# Shaping a nanobody interface against a Clostridioides HTH domain-containing protein

The target was an HTH domain-containing protein from Clostridioides.

Target sequence: MGKIDNAFKIIMLLKKNEILKTSEISNKLNISERQVKEYARQLRLAGIDIKSRPGSAGGYYIEQCPFCNRGKIL

Starting nanobody, numbered sequentially: QVQLVESGGGLVQAGGSLRLSCAASGSISSYLFLGWYRQAPGKERELVAAIEIGIGTNYADSVKGRFTISRDNAKNTVYLQMNSLKPEDTAVYYCNFIQLSFRDGVLQLYQYWGKGTPVTVSS

Predicted complex (target, then binder):
Amino acid sequence: MGKIDNAFKIIMLLKKNEILKTSEISNKLNISERQVKEYARQLRLAGIDIKSRPGSAGGYYIEQCPFCNRGKIL
Amino acid sequence: QVQLVESGGGLVQAGGSLRLSCAASGSISSYLFLGWYRQAPGKERELVAAIEIGIGTNYADSVKGRFTISRDNAKNTVYLQMNSLKPEDTAVYYCNFIQLSFRDGVLQLYQYWGKGTPVTVSS
Repeated sequence: MGKIDNAFKIIMLLKKNEILKTSEISNKLNISERQVKEYARQLRLAGIDIKSRPGSAGGYYIEQCPFCNRGKIL
Repeated sequence: QVQLVESGGGLVQAGGSLRLSCAASGSISSYLFLGWYRQAPGKERELVAAIEIGIGTNYADSVKGRFTISRDNAKNTVYLQMNSLKPEDTAVYYCNFIQLSFRDGVLQLYQYWGKGTPVTVSS
């Protein structure tokens, strides 16, 4: 299955865009909205902080450089 | 399991240049994060430069304009070109890669570190 490929594409789309609706991601990847939500859920469980904002102006988004501080050892 | 090996460190006079290499034992084309950190004696490890999926490069303010990160996917190698070196750049430099992988039906993040390559910049 192309699960890892779609997961990468979702991350790339969210880094290139300020915010994207579920329907926009669904159309760009040619997958169902249910699949988009499941990818977002699994990415969050993996520790990737995909954020969401509710409402008609909402969608999914991700902070720039979410991994830059993971390698810091205190 | 991926192995990372740094090379190219050493002793150099201020104003000089070094090129660090980080060779991976496997493909680097599918990584979310390919980065260089450094740690000077008595200081915290800090990010120096990174290539991140979707946006390109990030640099610490202290190295902008002097250091350049790049990659060669065919050689599975990430580079750090360090120009106009200063004594405050003296540190052990580490490469750090973050991989998103699908294993046992689950997406997981894996983090890999090299052993480090020392850089000394004399005045």

All structures and binding effects described here were predicted by computer, and none was measured.

## The CDR3 loop and its neighbours

The first mutant combined Leu109→Asp and Gln111→Trp in the binder's CDR3. Leu109 had rested against target Ala46, Gly47 and Ile48, while Gln111 only grazed target Arg70 and Gly71. Predicted affinity was far lower than for the starting design, which remained the baseline. No reliable binding pose emerged. A charge beside that nonpolar patch was probably costly, though the bulky tryptophan may have contributed.

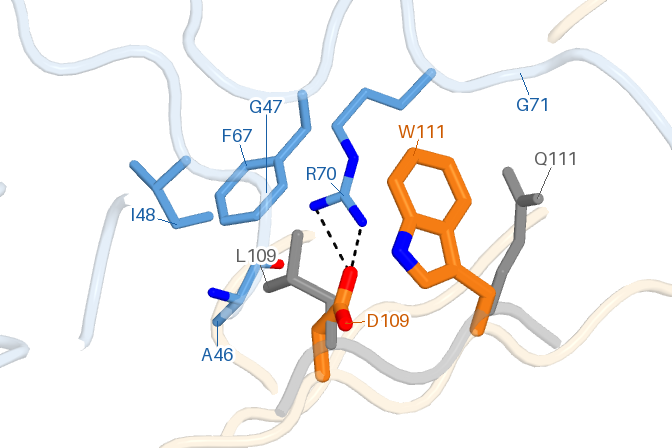
Leu109→Asp and Gln111→Trp, with old side chains gray, new ones orange, and target residues including Ala46, Ile48 and Arg70 blue. The close-ups each come from a single predicted structure, whose polar contacts are dashed; the text follows the consensus of the predictions, so the two can differ.

Next came Tyr31→Arg, Ile98→Leu and Leu100→Gln. Tyr31 had brushed target Phe8, Ile98 had met target Phe67 and Arg70, and Leu100 had sat against target Ile4 and Leu43. This was a much poorer predicted binder, with no dependable pose. One plausible cause was glutamine's polar amide facing two aliphatic side chains that could not hydrogen-bond to it.

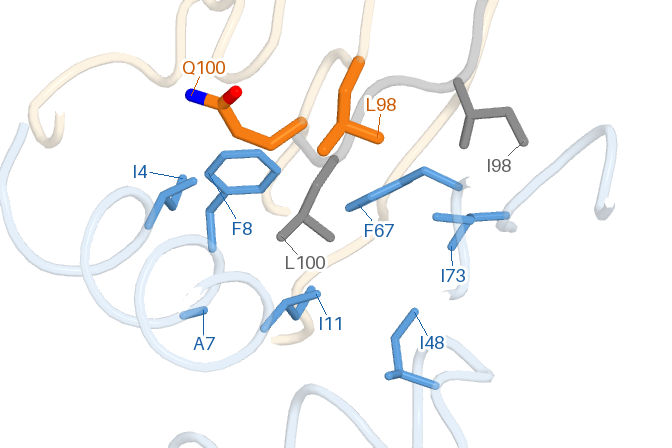
Leu100→Gln and Ile98→Leu near target Ile4, Phe8, Ile11 and Phe67.

Ile53→Thr and Ile55→Leu in CDR2 were paired with Leu107→Arg. On the target, Ile53 had touched Phe8, Met12 and Lys15; Ile55, Lys15 and Gln64; and Leu107, Ala7, Gln42 and Leu43. Predicted affinity was lower, and the placement was uncertain. Threonine and arginine both brought polarity to largely hydrophobic contacts, which may explain the loss.

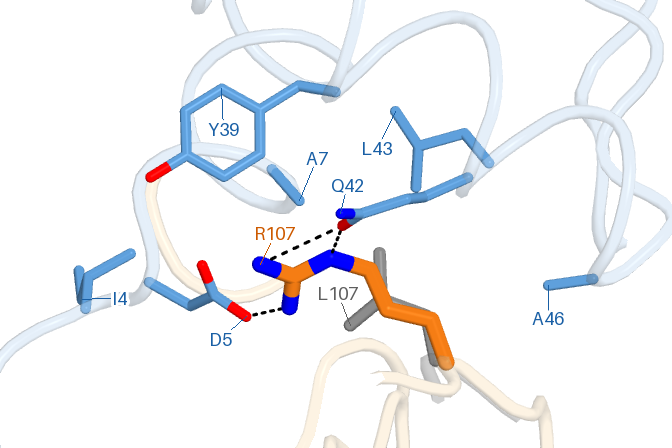
Leu107→Arg beside target Ala7, Gln42 and Leu43.

Phe33→Tyr and Leu100→Lys altered a CDR1 ring lying on target Phe67 and Cys68, along with the leucine on target Ile4 and Leu43. The result was a far poorer predicted binder that could not be placed reliably. Burying lysine's charge seemed the likelier problem, although the added hydroxyl was not tested separately.

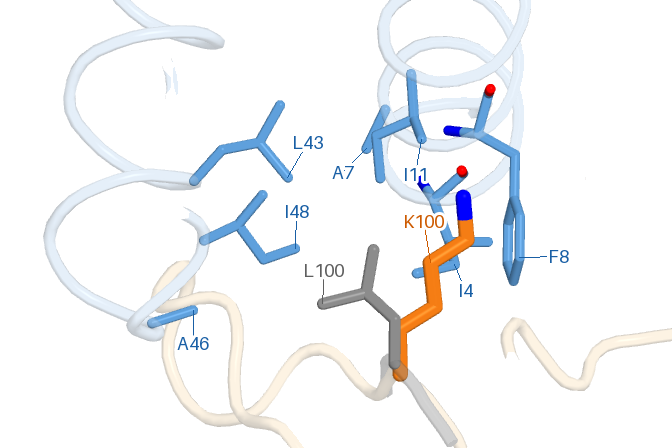
Leu100→Lys, laid onto the baseline pose, among target Ile4, Ala7, Phe8 and Leu43.

Another mutant carried Tyr31→Asn, Leu32→Phe and Leu100→Asp. Tyr31 had skimmed target Phe8, Leu32 had nestled against target Phe8, Ile11 and Phe67, and Leu100 had bridged target Ile4 and Leu43. Predicted affinity came out much lower, with no convincing pose. Aspartate probably suited this greasy surface badly, and phenylalanine may have crowded it.

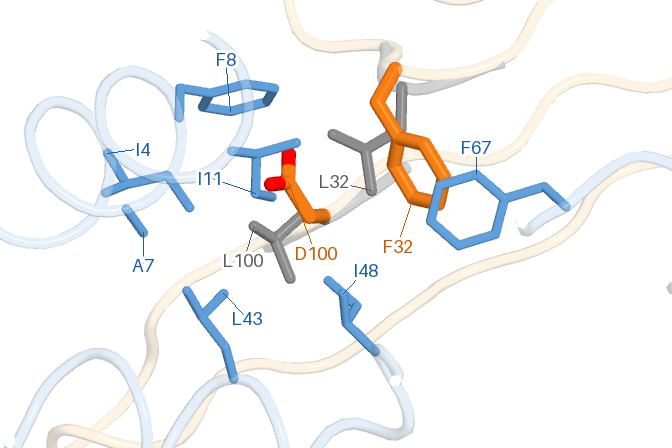
Leu32→Phe and Leu100→Asp, laid onto the baseline pose, with target Phe8, Ile11, Leu43 and Phe67.

Ser30→Gly and Leu107→Val trimmed two side chains, the first touching target Phe8 and the second target Ala7, Gln42 and Leu43. The pair made a poorer predicted binder whose pose was unresolved. Valine may have been too short for the site, or glycine may have loosened CDR1.

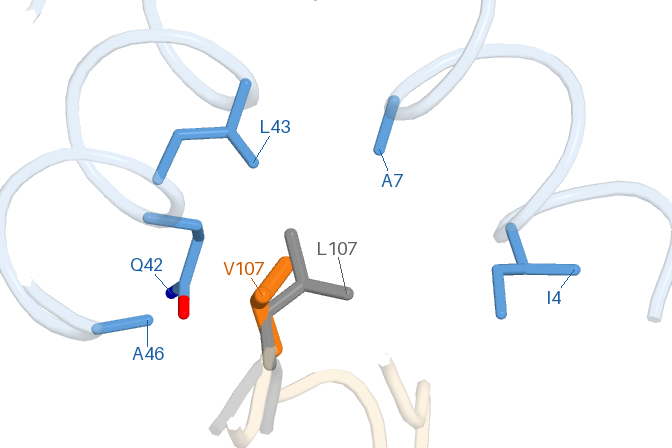
Leu107→Val next to target Ala7, Gln42 and Leu43.

## Around target Ala46 and Ile48

Ile53→Val, Gly54→Ala and Leu109→Asn came together. Ile53 had covered target Phe8, Met12 and Lys15, Gly54 had lain just within reach of target Met12, Lys15 and Lys16, and Leu109 had spanned target Ala46 to Ile48. Predicted affinity was lower.

Val53 kept only target Phe8, though Ala54 picked up Met12 and Lys15. Asn109 hydrogen-bonded to the backbone of target Ala46 but left Ile48, and binder Leu100 lost target Leu43. The new contacts apparently did not repay the lost hydrophobic packing.

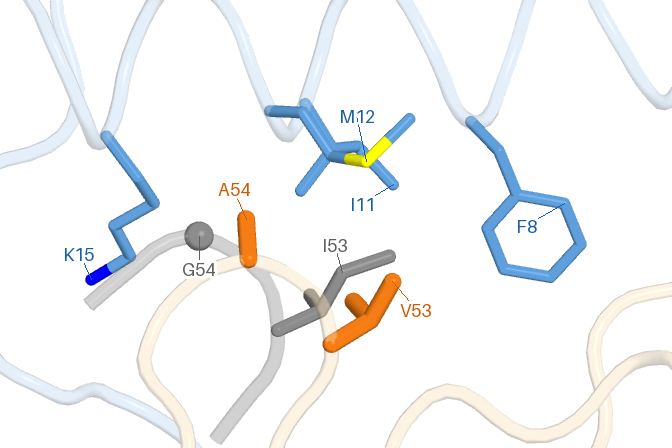
Ile53→Val and Gly54→Ala against target Phe8, Ile11, Met12 and Lys15.

Three CDR3 leucines changed in Leu100→Ile, Leu107→Ser and Leu109→Val. Between them they had covered target Ile4, Ala7, Gln42, Leu43 and Ala46 to Ile48. This mutant was a much poorer predicted binder and had no trustworthy pose. Reshaping one leucine while shortening two may have removed too much nonpolar contact at once.

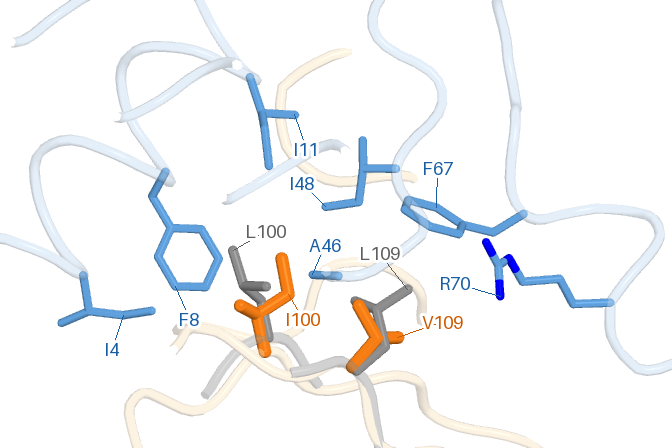
Leu100→Ile and Leu109→Val, laid onto the baseline pose, near target Ile4, Phe8, Ala46 and Ile48.

Ile98→Arg, Phe102→Leu and Leu109→Val also lay within CDR3. Ile98 had leaned on target Phe67 and Arg70, Phe102 on target Lys3 and Ile4, and Leu109 on target Ala46 to Ile48. Predicted affinity was higher, and all three changes entered the baseline.

The binder shifted, with Arg98 against target Ile73, Leu102 still on target Lys3 and Ile4, and Val109 on target Ile48. Binder Leu100 gained target Ala7, and the backbone of binder Gly105 hydrogen-bonded to target Lys3, although binder Tyr37 lost its bond to target Cys68. The gain may have come from reseating the loop as a whole.

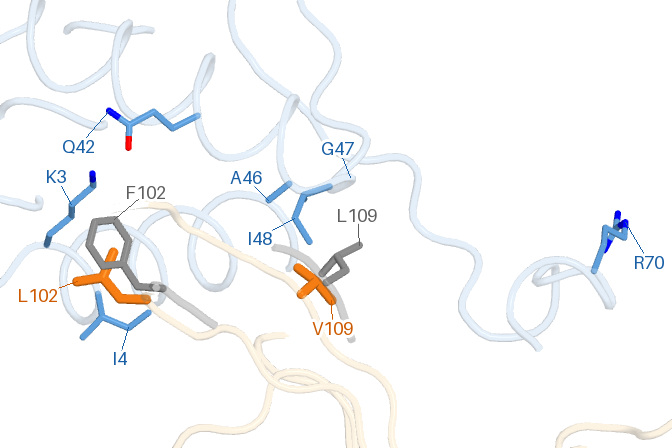
Leu109→Val and Phe102→Leu with target Lys3, Ile4, Ala46 and Ile48.

## CDR2 and the surface around target Lys15 and Pro66

On that baseline came Ile55→Pro, Asn58→Ile and Leu100→Asp. Ile55 had touched target Lys15, Asn58 target Pro66 and Phe67, and Leu100 target Ile4, Ala7, Phe8 and Leu43. Predicted affinity was far lower, and no reliable complex emerged. A carboxylate in that hydrophobic site was again the main suspect, though proline could also have distorted CDR2.

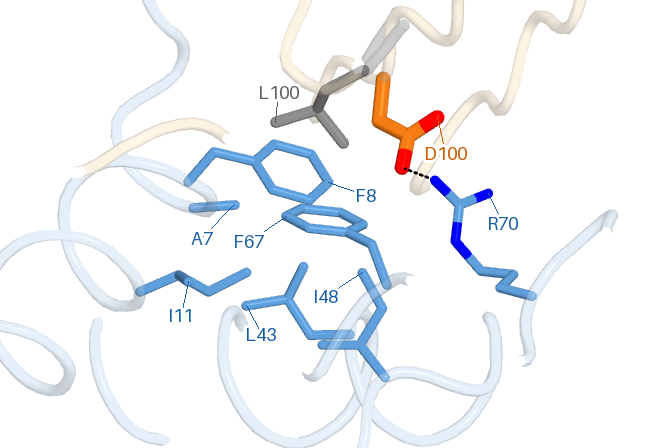
Leu100→Asp among target Ala7, Phe8, Ile11 and Leu43.

Glu52→Arg was combined with Leu107→Ile. Glu52 had formed a salt bridge with target Lys15, and Leu107 had contacted target Lys3, Ala7 and Leu43. The mutant was a poorer predicted binder. Arg52 put a positive charge near that same Lys15, while Ile107 met target Lys3, Tyr39 and Gln42. Turning attraction into repulsion was the likely cost.

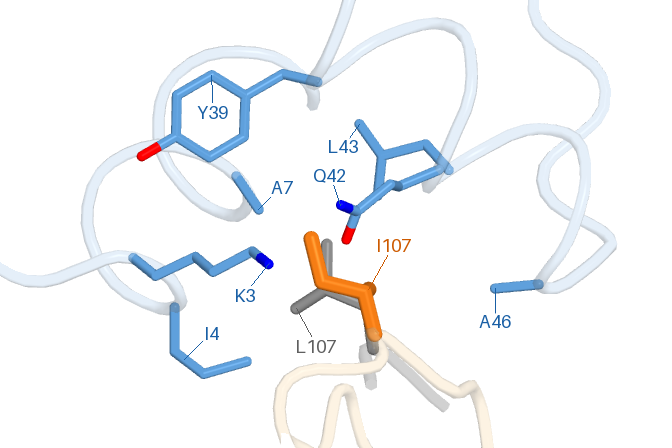
Leu107→Ile beside target Lys3, Ala7, Tyr39 and Gln42.

The next set was Ser30→Arg, Tyr31→Leu and Gly54→Val. Ser30 had contacted target Phe8, which Tyr31 only grazed, and Gly54 had made faint contact with target Met12, Lys15 and Lys16. This was a better predicted binder and became the baseline.

In a shifted pose, Val54 fitted against target Lys15, Ile62 and Pro66, Arg30 lay along target Ile4 and Phe8, and Leu31 stayed peripheral. Binder Phe33 and Val109 both gained target Phe67. The added packing plausibly outweighed the loss of binder Glu52's salt bridge, but no single change could be credited.

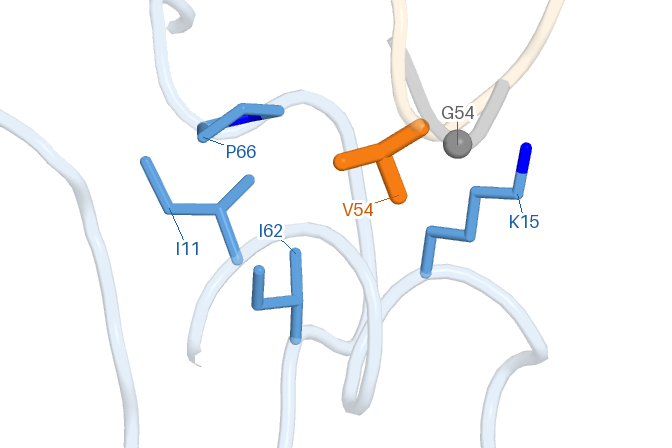
Gly54→Val, with the old binder laid onto the new pose, near target Ile11, Lys15, Ile62 and Pro66.

Ile53→Val, Asn58→Phe and Val109→Ser followed. Ile53 had rested on target Phe8 and Met12, Asn58 had brushed target Ile73, and Val109 had sat against target Ile48 and Phe67. Predicted affinity was much lower.

Val53 exchanged target Met12 for Ile11 and made a backbone hydrogen bond to target Lys15. Phe58 found no lasting partner, Ser109 touched only target Ala46, and binder Leu100 lost target Phe8. Weaker hydrophobic packing probably dominated, despite a new salt bridge from binder Arg30 to target Asp5.

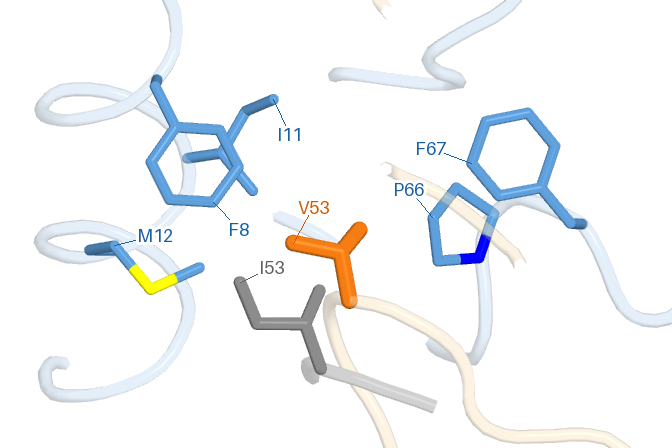
Ile53→Val facing target Phe8, Ile11 and Met12.

## Target Phe67 and the C-terminal tail

Val54→Phe, Arg98→Gln and Gly105→Trp were made together. Val54 had touched target Lys15, Ile62 and Pro66, Arg98 had skimmed target Phe67 and Leu74, and Gly105's backbone had bonded to target Lys3. The combination gave a poorer predicted binder.

Phe54 added target Ile11 and Phe67, Gln98 hydrogen-bonded to the backbone of that Phe67, and Trp105 kept the backbone bond. These gains did not explain the result, although binder Leu100 did lose target Leu43.

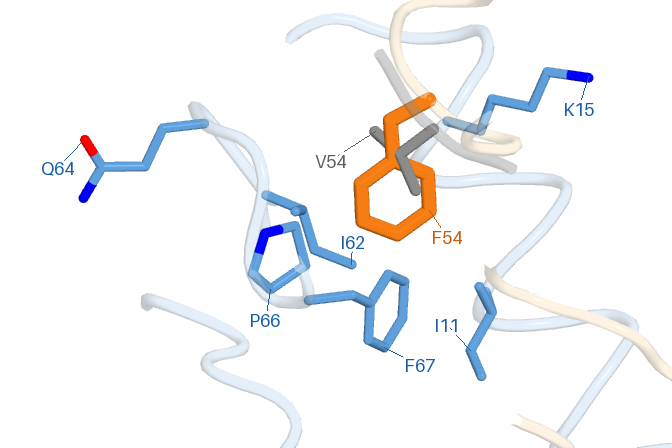
Val54→Phe among target Ile11, Lys15, Ile62, Pro66 and Phe67.

Another mutant had Glu52→His, Arg98→Asp and Val109→Pro. Glu52 had lain along target Cys65 to Phe67, Arg98 had lightly touched target Phe67 and Leu74, and Val109 had met target Ile48 and Phe67. Its predicted affinity was far lower.

His52 made only glancing contacts, Asp98 formed a salt bridge with target Lys72, and Pro109 traded target Ile48 for Ala46. Binder Phe33 also left target Phe67, suggesting that the new charge pair could not make up for disrupted packing.

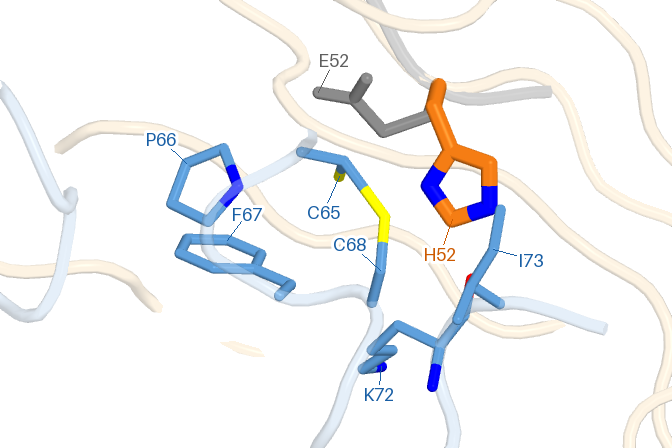
Glu52→His near target Cys65, Pro66, Phe67 and Lys72.

## The CDR3 tip and target Lys3 and Ile4

Arg30→Lys, Leu102→Asp and Leu107→Pro changed three residues touching target Ile4. Arg30 had also met target Phe8, Leu102 target Lys3, and Leu107 target Lys3, Ala7, Gln42 and Leu43. A much poorer predicted binder resulted. Lys30 gained a salt bridge to target Asp5, but Asp102 and Pro107 both lost target Lys3, and Pro107 also lost Ala7 and Leu43. Thinner packing and a constrained backbone were plausible causes.

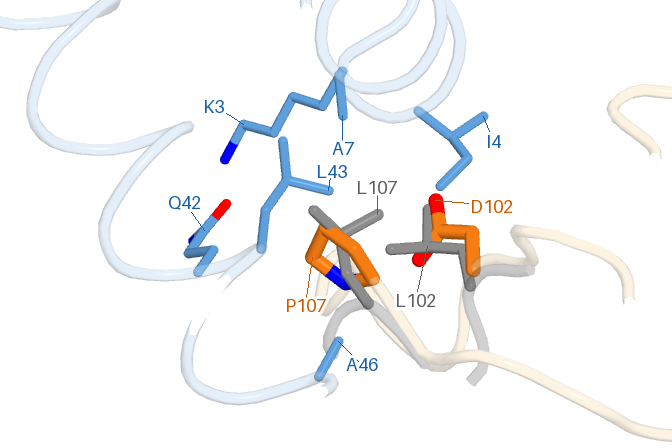
Leu107→Pro and Leu102→Asp with target Lys3, Ile4, Ala7 and Gln42.

Ile55→Gly was paired with Leu107→Ile. Ile55 had touched only target Gln64, while Leu107 had contacted target Lys3, Ile4, Ala7, Gln42 and Leu43. Predicted affinity was higher, and both changes were kept.

Gly55 had no stable contact, Ile107 retained target Lys3, Ile4 and Gln42, and binder Tyr37 gained target Ile73. The contacts offered no clear explanation. Ile107 had also appeared in a poorer predicted binder, so its own contribution remained unknown.

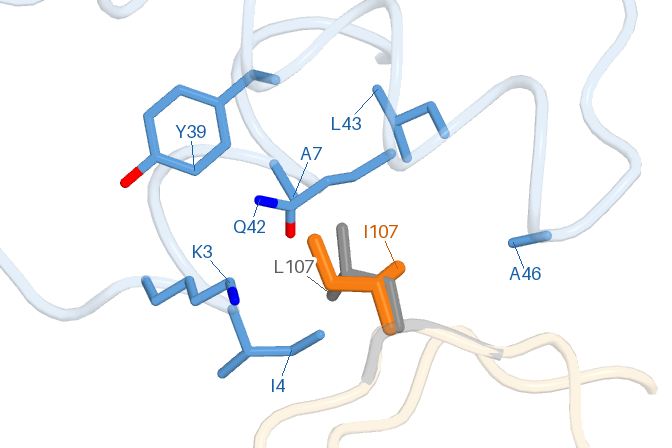
Leu107→Ile against target Lys3, Ile4, Gln42 and Leu43.

## The whole interface

That mutant was the best design overall, a far better predicted binder than the start, with a confidently modelled interface. It carried Ser30→Arg, Tyr31→Leu, Gly54→Val, Ile55→Gly, Ile98→Arg, Phe102→Leu, Leu107→Ile and Leu109→Val.

Final sequence: QVQLVESGGGLVQAGGSLRLSCAASGSISRLLFLGWYRQAPGKERELVAAIEIVGGTNYADSVKGRFTISRDNAKNTVYLQMNSLKPEDTAVYYCNFRQLSLRDGVIQVYQYWGKGTPVTVSS

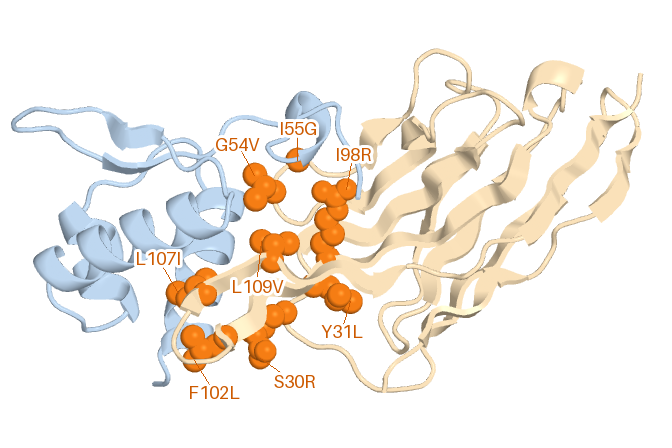
The final complex, with the target pale blue, the binder pale orange, and side chains that differ from the start as orange spheres.

Every mutant held several changes, so preferences at single positions were inferences. Above all, the predictions favored aliphatic side chains against the target's hydrophobic helical surface. Binder Leu100 sat among target Ile4, Ala7, Phe8, Ile11 and Leu43, and every mutant replacing it had far lower predicted affinity, even with isoleucine. Binder Leu32, Phe33 and Ile53 extended that packing over target Phe8, Met12 and Phe67.

Around this core, the predictions favored valine at binder position 54 against target Ile62 and Pro66, leucine at 102 and isoleucine or leucine at 107 near target Lys3 and Ile4, and valine or leucine at 109 on target Ile48. Arginine was accommodated at binder positions 30 and 98, and the backbone at 105 supplied a hydrogen bond to target Lys3.

The predictions disfavored polar or charged side chains at binder positions 100, 107 and 109, proline at 107 or 109, shortening Ile53, and a positive charge at 52 near target Lys15. They also disfavored gaining a salt bridge or hydrogen bond at the expense of hydrophobic packing.